# Interface mutations in a minibinder against a bacterial DUF4926 domain-containing protein

The starting design was a helical minibinder of 94 residues, and modelling found no well-defined way for it to sit on its target, a bacterial DUF4926 domain-containing protein.

Target sequence: MKLLDVVALLEDLPEISLYQGQVGTIVEEYEPGVFEVEFSNLTGHAYAIETLKAHQLMLLYYHCF

Starting design: SVKAQAVSALEAAKARREEYRKDPSEENLAALRQALFDGVAVFRTAAEEFGDDKMLKSLDEMEEYLQDPENDQMIILSAMIEYFQNQLDKIKAQ

Backbone model:
């Protein structure tokens, strides 16, 4: 997982109003396996930004270039 | 200053994102992409000045994504703006 990867949340985090299956994009890597993720709809309207670990995330889209 | 240029580049990209959200035309998408290209150049100068090799690598990846006009996903383009905001916040906190 790296900057700009599109990911899905694998678990519910009700304390911060995020739930399994919500989609985000990696906007920062703080250290190996620790990411800042911007959760948004597919038109890019952000509604949350959270620090998450690699095991909480599933890669949905990767860049071939 | 490079800090002032970075503030200007971030605000320009945010403005173009908002115009594209109001009117998702090909012209407004191209303007957003250009603002992001310009932002990469400005933040590269900042990364070089501070010797931030991680930022330089990240900016190279962003530039590679932007070079292909078929790479046009708003979830990714908008994330670049958030990345710029994060880097600017670090610079200002010093």

All structures were predicted, and each effect on binding was estimated from the modelled interface rather than measured. Every variant was built on the best design so far, termed the incumbent, and compared with it.

## E64->Y

Binder E64, in helix 3, was replaced with tyrosine. Without a settled pose, the glutamate had no assignable partners. Predicted binding was essentially unchanged, and the starting design remained the incumbent. The variant also lacked a reliable placement, so this aromatic ring apparently supplied no anchor.

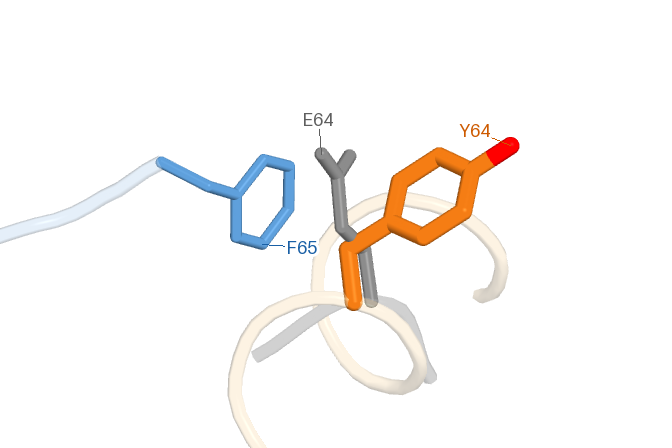
E64->Y near target F65, with the old side chain in gray, the new one in orange and target residues in blue. Each close-up shows one of several predicted models, with close polar atoms joined by dashes; the text goes by what most predictions agree on, which may be fewer bonds.

## Q73->M and M80->I

This variant combined Q73->M, in a binder loop, with M80->I, in helix 4. Neither original residue had defined contacts. The pair made no appreciable difference to predicted affinity and was dropped. M73 lay against target Y61 and I80 against target L4, but these nonpolar contacts seemed insufficient to improve the complex.

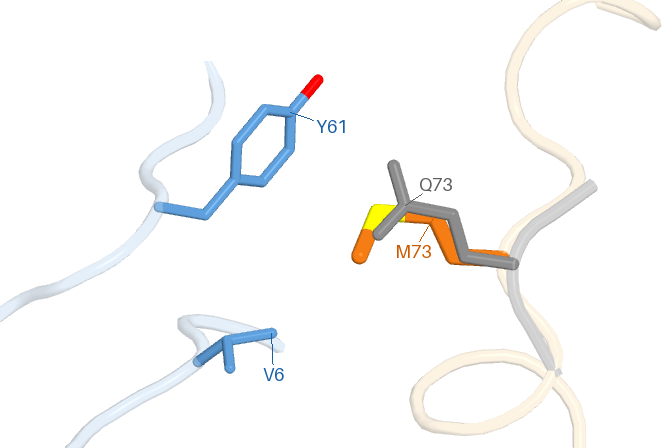
Q73->M beside target V6 and Y61.

## R21->W

In binder helix 1, R21, whose partners were likewise undefined, became tryptophan. Predicted affinity rose sharply, and the variant became the incumbent. W21 hydrogen-bonded to the backbone of target T43 and packed against H45 in the same target loop. An indole combines a broad, rigid face with a hydrogen-bond donor, and using both on one loop probably helped to fix the binder's position.

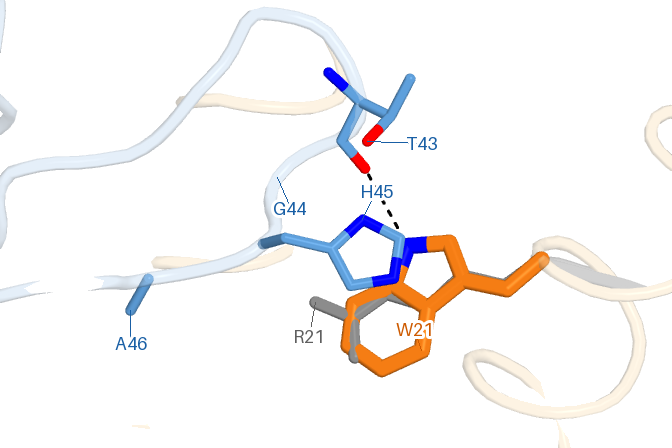
R21->W with target T43, G44, H45 and A46.

## I76->L and N86->K

Two mutations were made in binder helix 4, I76->L and N86->K. I76 had rested on target L4, V6 and Y61, while N86 only grazed target V27, E28 and E36. The variant was a poorer predicted binder and was not kept.

K86 packed against V27 and formed a salt bridge with E36, but L76 retained only L4 and V6. The backbone hydrogen bond from binder I75 to target T25 disappeared, and binder E82 lost its packing on target E38 and its proximity to E36. The lost packing and hydrogen bond may have outweighed the new salt bridge, although this variant could not separate the two mutations.

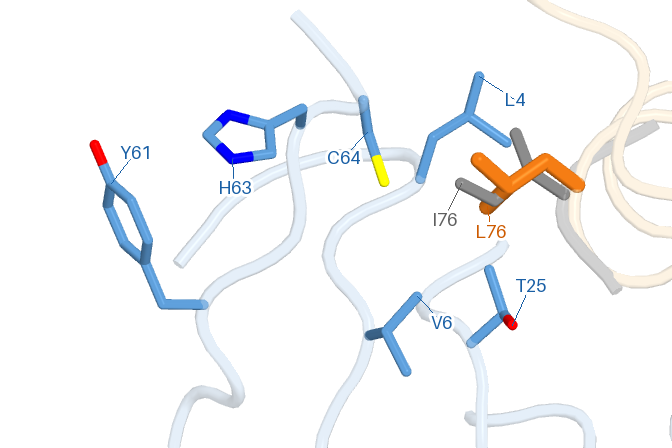
I76->L among target residues including L4, V6, T25 and Y61.

## E82->R

Binder E82, in helix 4, was changed to arginine. The glutamate had contacted target V27, E38 and I49, with its charge near those of target E36 and E38. The mutation was predicted to stabilize the complex and joined W21 in the incumbent. R82 kept the same packing partners and formed a salt bridge with E38. The likely benefit was that repulsion became attraction, while the aliphatic part of the arginine still covered the nonpolar strand residues.

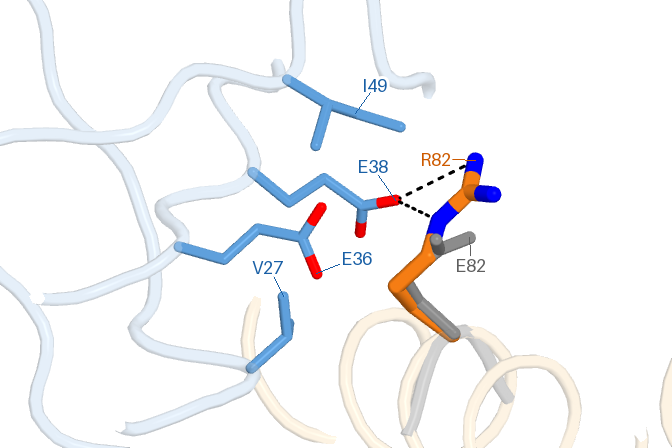
E82->R with target V27, E36, E38 and I49.

## M62->F and N86->H

M62->F, in binder helix 3, was paired with N86->H, in helix 4. In the incumbent, M62 made marginal contact with target L4, and N86 now hydrogen-bonded to target E36. Predicted binding was reduced, so both original residues stayed. F62 packed against target L3 and L4, whereas H86 merely brushed target V27, E28 and E36. Losing the hydrogen bond may have cost more than the ring's packing returned, but neither mutation was tested alone.

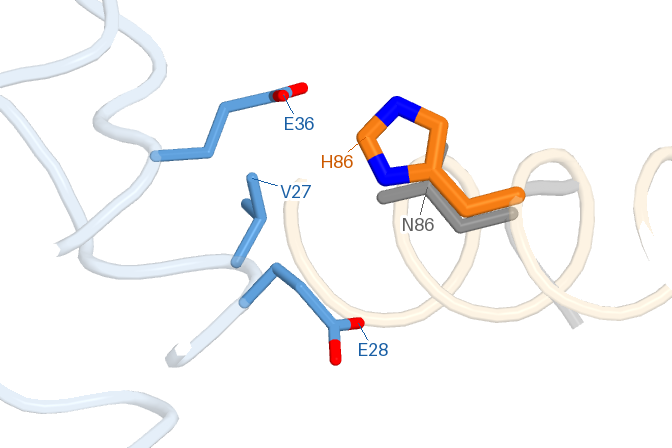
N86->H near target V27, E28 and E36.

## Q73->L

Leucine replaced binder Q73, a loop residue in light contact with target Y61. The mutation was expected neither to help nor to hurt, and it was not carried forward. L73 packed against Y61, as methionine had earlier. Since neither variant brought a gain, extra nonpolar contact from this position appeared to be worth little.

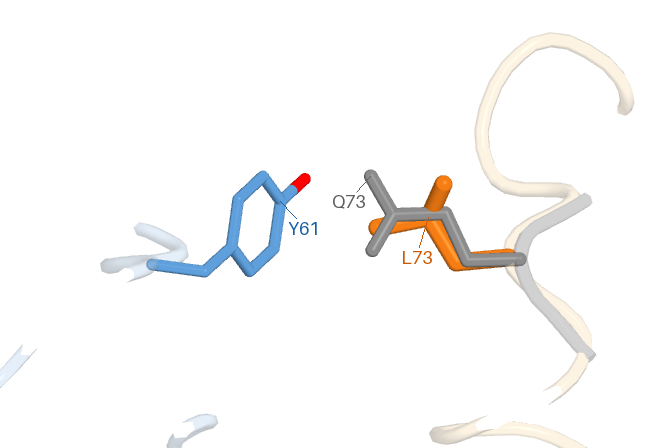
Q73->L beside target Y61.

## A79->L

Binder A79, which sat against target T25 from helix 4, was mutated to leucine. Predicted affinity fell steeply, and alanine was retained. The variant could no longer be placed reliably on the target. The helix probably approached the target strand so closely here that a methyl group fitted, whereas a leucine would have pushed the surfaces apart.

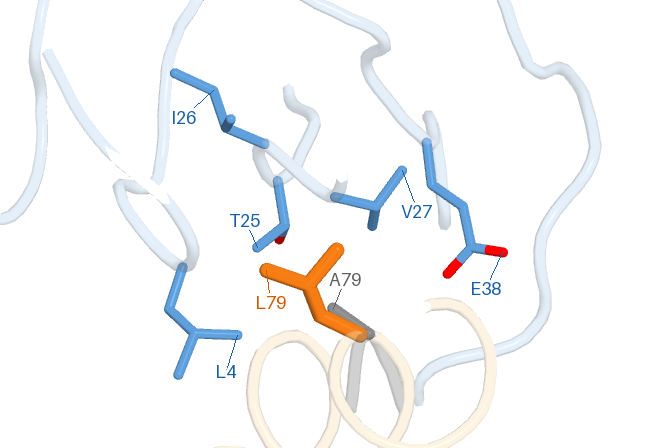
A79->L laid onto the incumbent's pose, with target L4, T25, I26, V27 and E38.

## I75->H

Histidine was substituted for binder I75 in helix 4. The isoleucine had packed against target V6 and G24 and made a backbone hydrogen bond to target T25. This mutation was predicted to destabilize the complex and was discarded. H75 made only glancing contacts with target V6, T25, S40, N41, L42 and G44, and the hydrogen bond was gone. A flat, polar ring presumably fitted this site less snugly than a branched hydrocarbon.

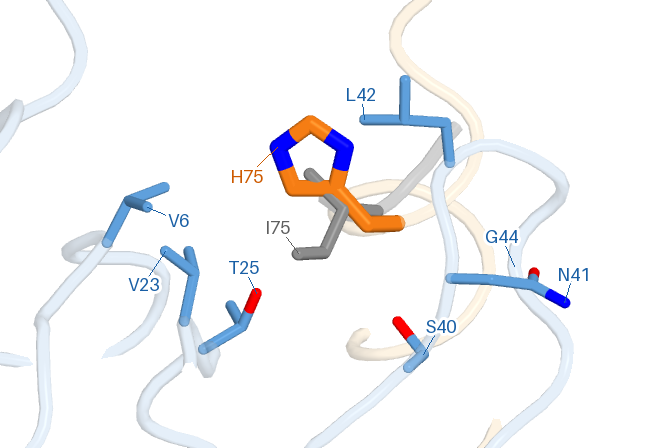
I75->H among target residues including V6, T25, S40, N41 and L42.

## I76->L

The mutation I76->L was next made alone, at the helix 4 position that contacted target L4, V6 and Y61. Predicted affinity fell, and the incumbent stood. L76 again lost Y61, and neighbouring binder I75 lost both its contact with target G24 and its backbone hydrogen bond to T25. Leucine and isoleucine are isomers, so the result pointed to shape: moving the branch seemed to unseat this part of the helix. It also suggested that L76 had contributed to the decline when paired with K86.

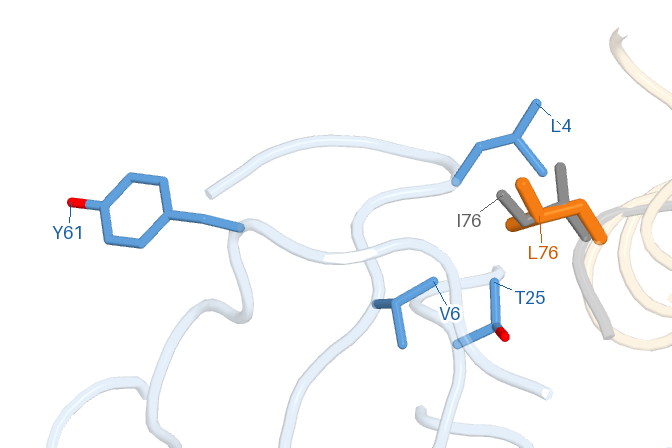
I76->L with target L4, V6, T25 and Y61.

## I75->L and I76->M

The adjacent binder mutations I75->L and I76->M were introduced together. I75 had engaged target V6, G24 and T25, and I76 had covered target L4, V6 and Y61. The result was a poorer predicted binder, and both isoleucines were kept. L75 packed only against T25, without the backbone hydrogen bond, and M76 only against L4. Their separate effects were unresolved, but the thinner packing agreed with a preference for isoleucine's shape over hydrophobicity alone.

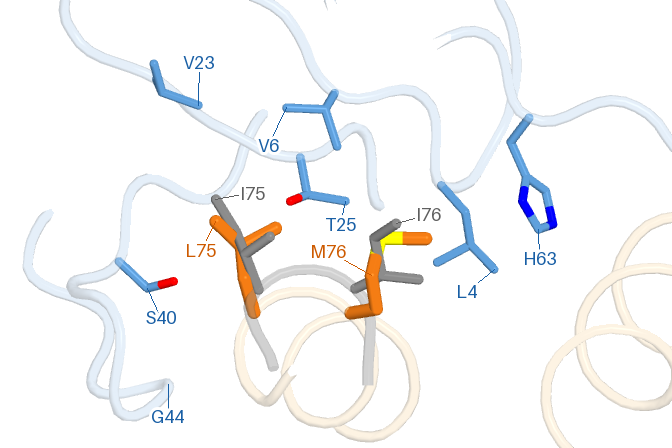
I75->L and I76->M with target residues including L4, V6 and T25.

## Y83->F

Binder Y83, in helix 4, lay against target L3 and was changed to phenylalanine. Predicted binding stayed about level, leaving tyrosine in place. F83 preserved the L3 contact, which suggested that the ring did the packing and the hydroxyl added little.

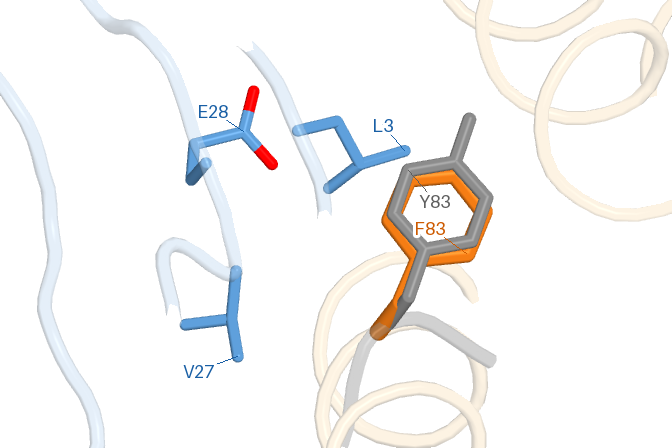
Y83->F near target L3, V27 and E28.

## M62->V and E64->W

Binder helix 3 received M62->V and E64->W. M62 had scarcely reached target L4, and E64 had packed against target F65. Predicted binding was improved, and both mutations entered the incumbent alongside W21 and R82.

V62 only skimmed target L3 and L4, W64 had no persistent target partner, and binder I75 lost its contact with target G24. These contacts did not explain the gain, and it could not be assigned to either mutation.

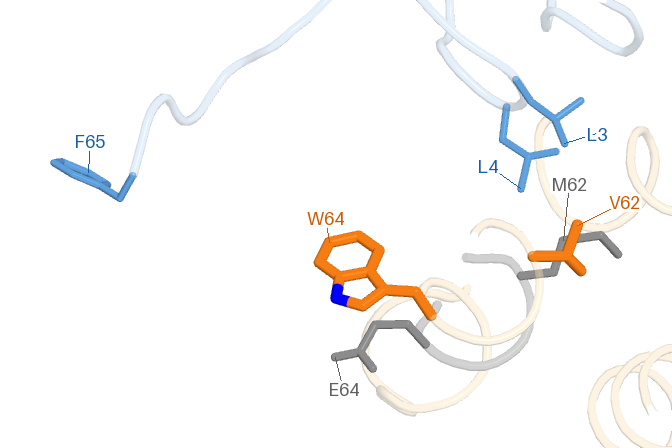
M62->V and E64->W with target L3, L4 and F65.

## S78->D

Aspartate replaced binder S78 in helix 4, where the serine had rested on target G44 and hydrogen-bonded to its backbone. The mutation was expected to hurt binding and was not adopted. D78 still touched G44, but it lost the hydrogen bond and brought a negative charge close to target E38. Both changes plausibly mattered, since a carboxylate cannot donate a hydrogen bond as a hydroxyl can, and a similar repulsion had been present with binder E82.

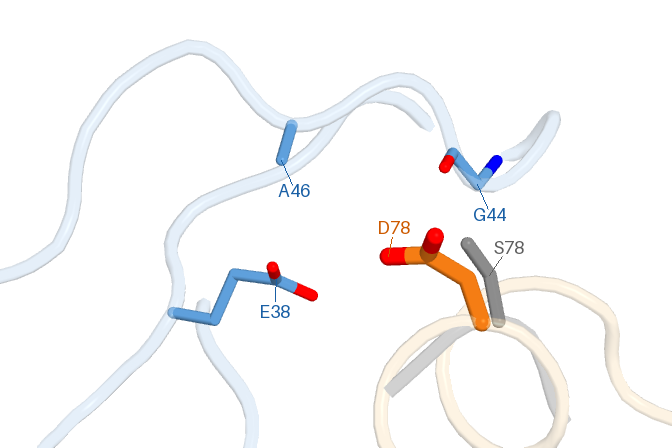
S78->D with target E38, G44 and A46.

## N86->Y

Binder N86, the helix 4 residue hydrogen-bonded to target E36, was mutated to tyrosine. The variant was a far poorer predicted binder, and asparagine stayed. No dependable pose remained from which to read new contacts. The ring was probably too bulky for a site suited to a short polar group. That reading also fitted the lysine and histidine variants, although each of those carried a second mutation.

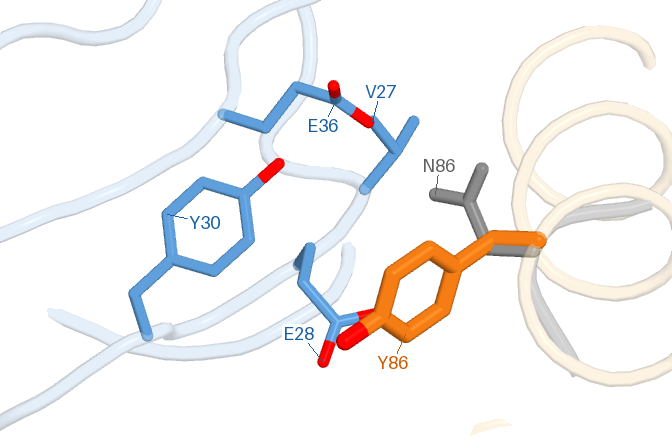
N86->Y laid onto the incumbent's pose, with target V27, E28, Y30 and E36.

## R17->Y and K90->V

R17->Y, in binder helix 1, was combined with K90->V, in helix 4. R17 had lightly touched target G44, and K90 had formed a salt bridge with target E28. Together the mutations were predicted to destabilize the complex severely, and neither was kept. The binder lost its defined placement. Removal of the salt bridge was a plausible cause, but an effect of the new tyrosine could not be excluded.

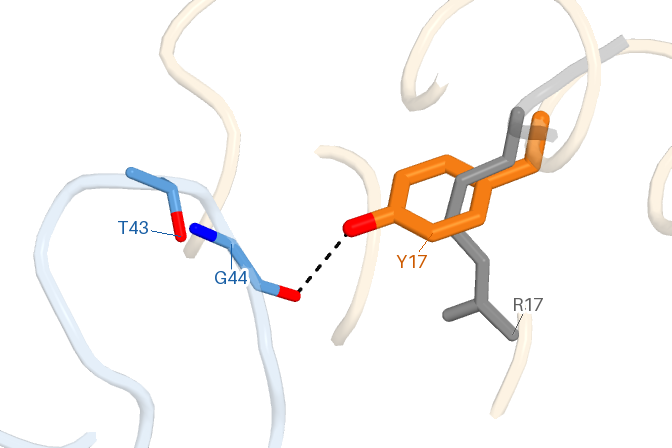
R17->Y near target T43 and G44.

## W21->R

Binder W21 was returned to arginine, in a background that now held R82, V62 and W64. The tryptophan had been hydrogen-bonded to the backbone of target T43 and packed against H45. Predicted binding was greatly reduced, so W21 was retained.

R21 bonded to the backbone of target G44 instead and lacked the H45 packing. Elsewhere, binder K54 lost a salt bridge with target E28, and binder I76 lost contact with target L4. Binder Y65 gained a hydrogen bond to target D5, and binder I75 regained target G24. These distant changes suggested that the tryptophan helped to orient the whole binder.

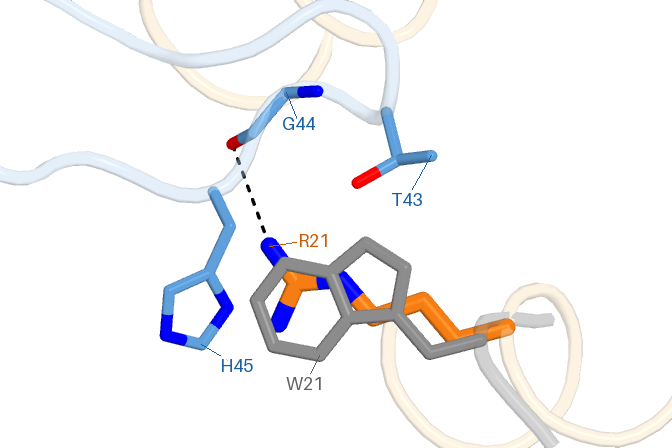
W21->R with target T43, G44 and H45.

## W21->L

Leucine was then placed at the same helix 1 position, where W21 engaged target T43 and H45. Predicted affinity fell by a wide margin, and the incumbent was unchanged. L21 packed against H45 but had no side-chain donor for T43. Binder K54 lost its links to target E28 and the E29 backbone, and binder I76 again lost target L4. New contacts from binder W64 to target H63, and from binder Y65 to target K2 and D5, did not compensate. Arginine had supplied a hydrogen bond and leucine supplied packing, but the site appeared to need both together.

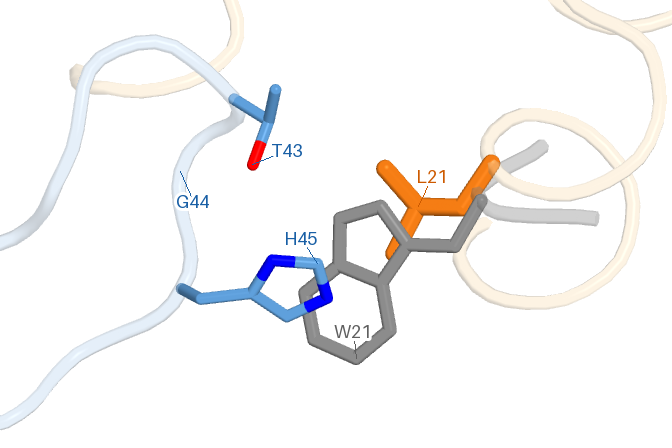
W21->L with target T43, G44 and H45.

## The design carrying R21->W, M62->V, E64->W and E82->R

The best design overall combined these four mutations. It was a far better predicted binder than the start and had a confidently modelled interface.

Final design: SVKAQAVSALEAAKARREEYWKDPSEENLAALRQALFDGVAVFRTAAEEFGDDKMLKSLDEVEWYLQDPENDQMIILSAMIRYFQNQLDKIKAQ

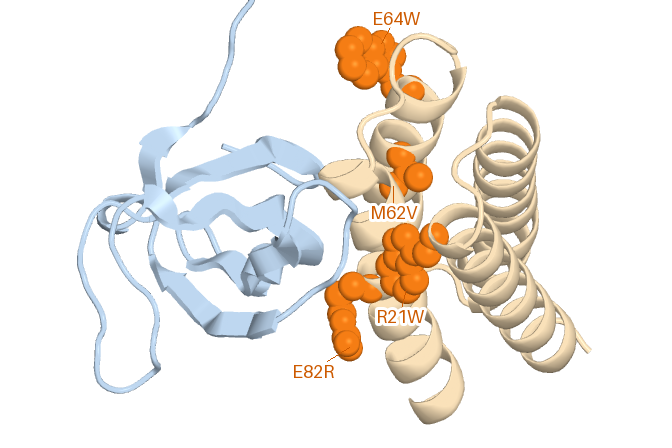
The whole final complex, with the target in pale blue, the binder in pale orange and side chains that differ from the start as orange spheres.

## What the predictions favored

The predictions favored tryptophan at binder position 21, where it could both hydrogen-bond to and pack against the target's T43–H45 loop. Helix 4 carried most of the remaining interface. It did best with isoleucines at 75 and 76 over the nonpolar patch around target L4 and V6, a small residue at 79 against target T25, and serine at 78 for the backbone of target G44. Either tyrosine or phenylalanine served at 83 against target L3.

The target's acidic strand residues were best met by basic or compact polar side chains on the binder: R82 for E38, N86 for E36, and K54 and K90 for E28, although the lysines were not tested individually. Binder V62 and W64 were favored as a pair for reasons that remained unclear, while nonpolar packing from position 73 added little.

The models argued against negative charge at binder positions 78 and 82, bulk at 79 and 86, and replacements at 21 that offered only one of tryptophan's interactions. At 75 and 76, even variants with conservative hydrophobic substitutions reduced predicted binding.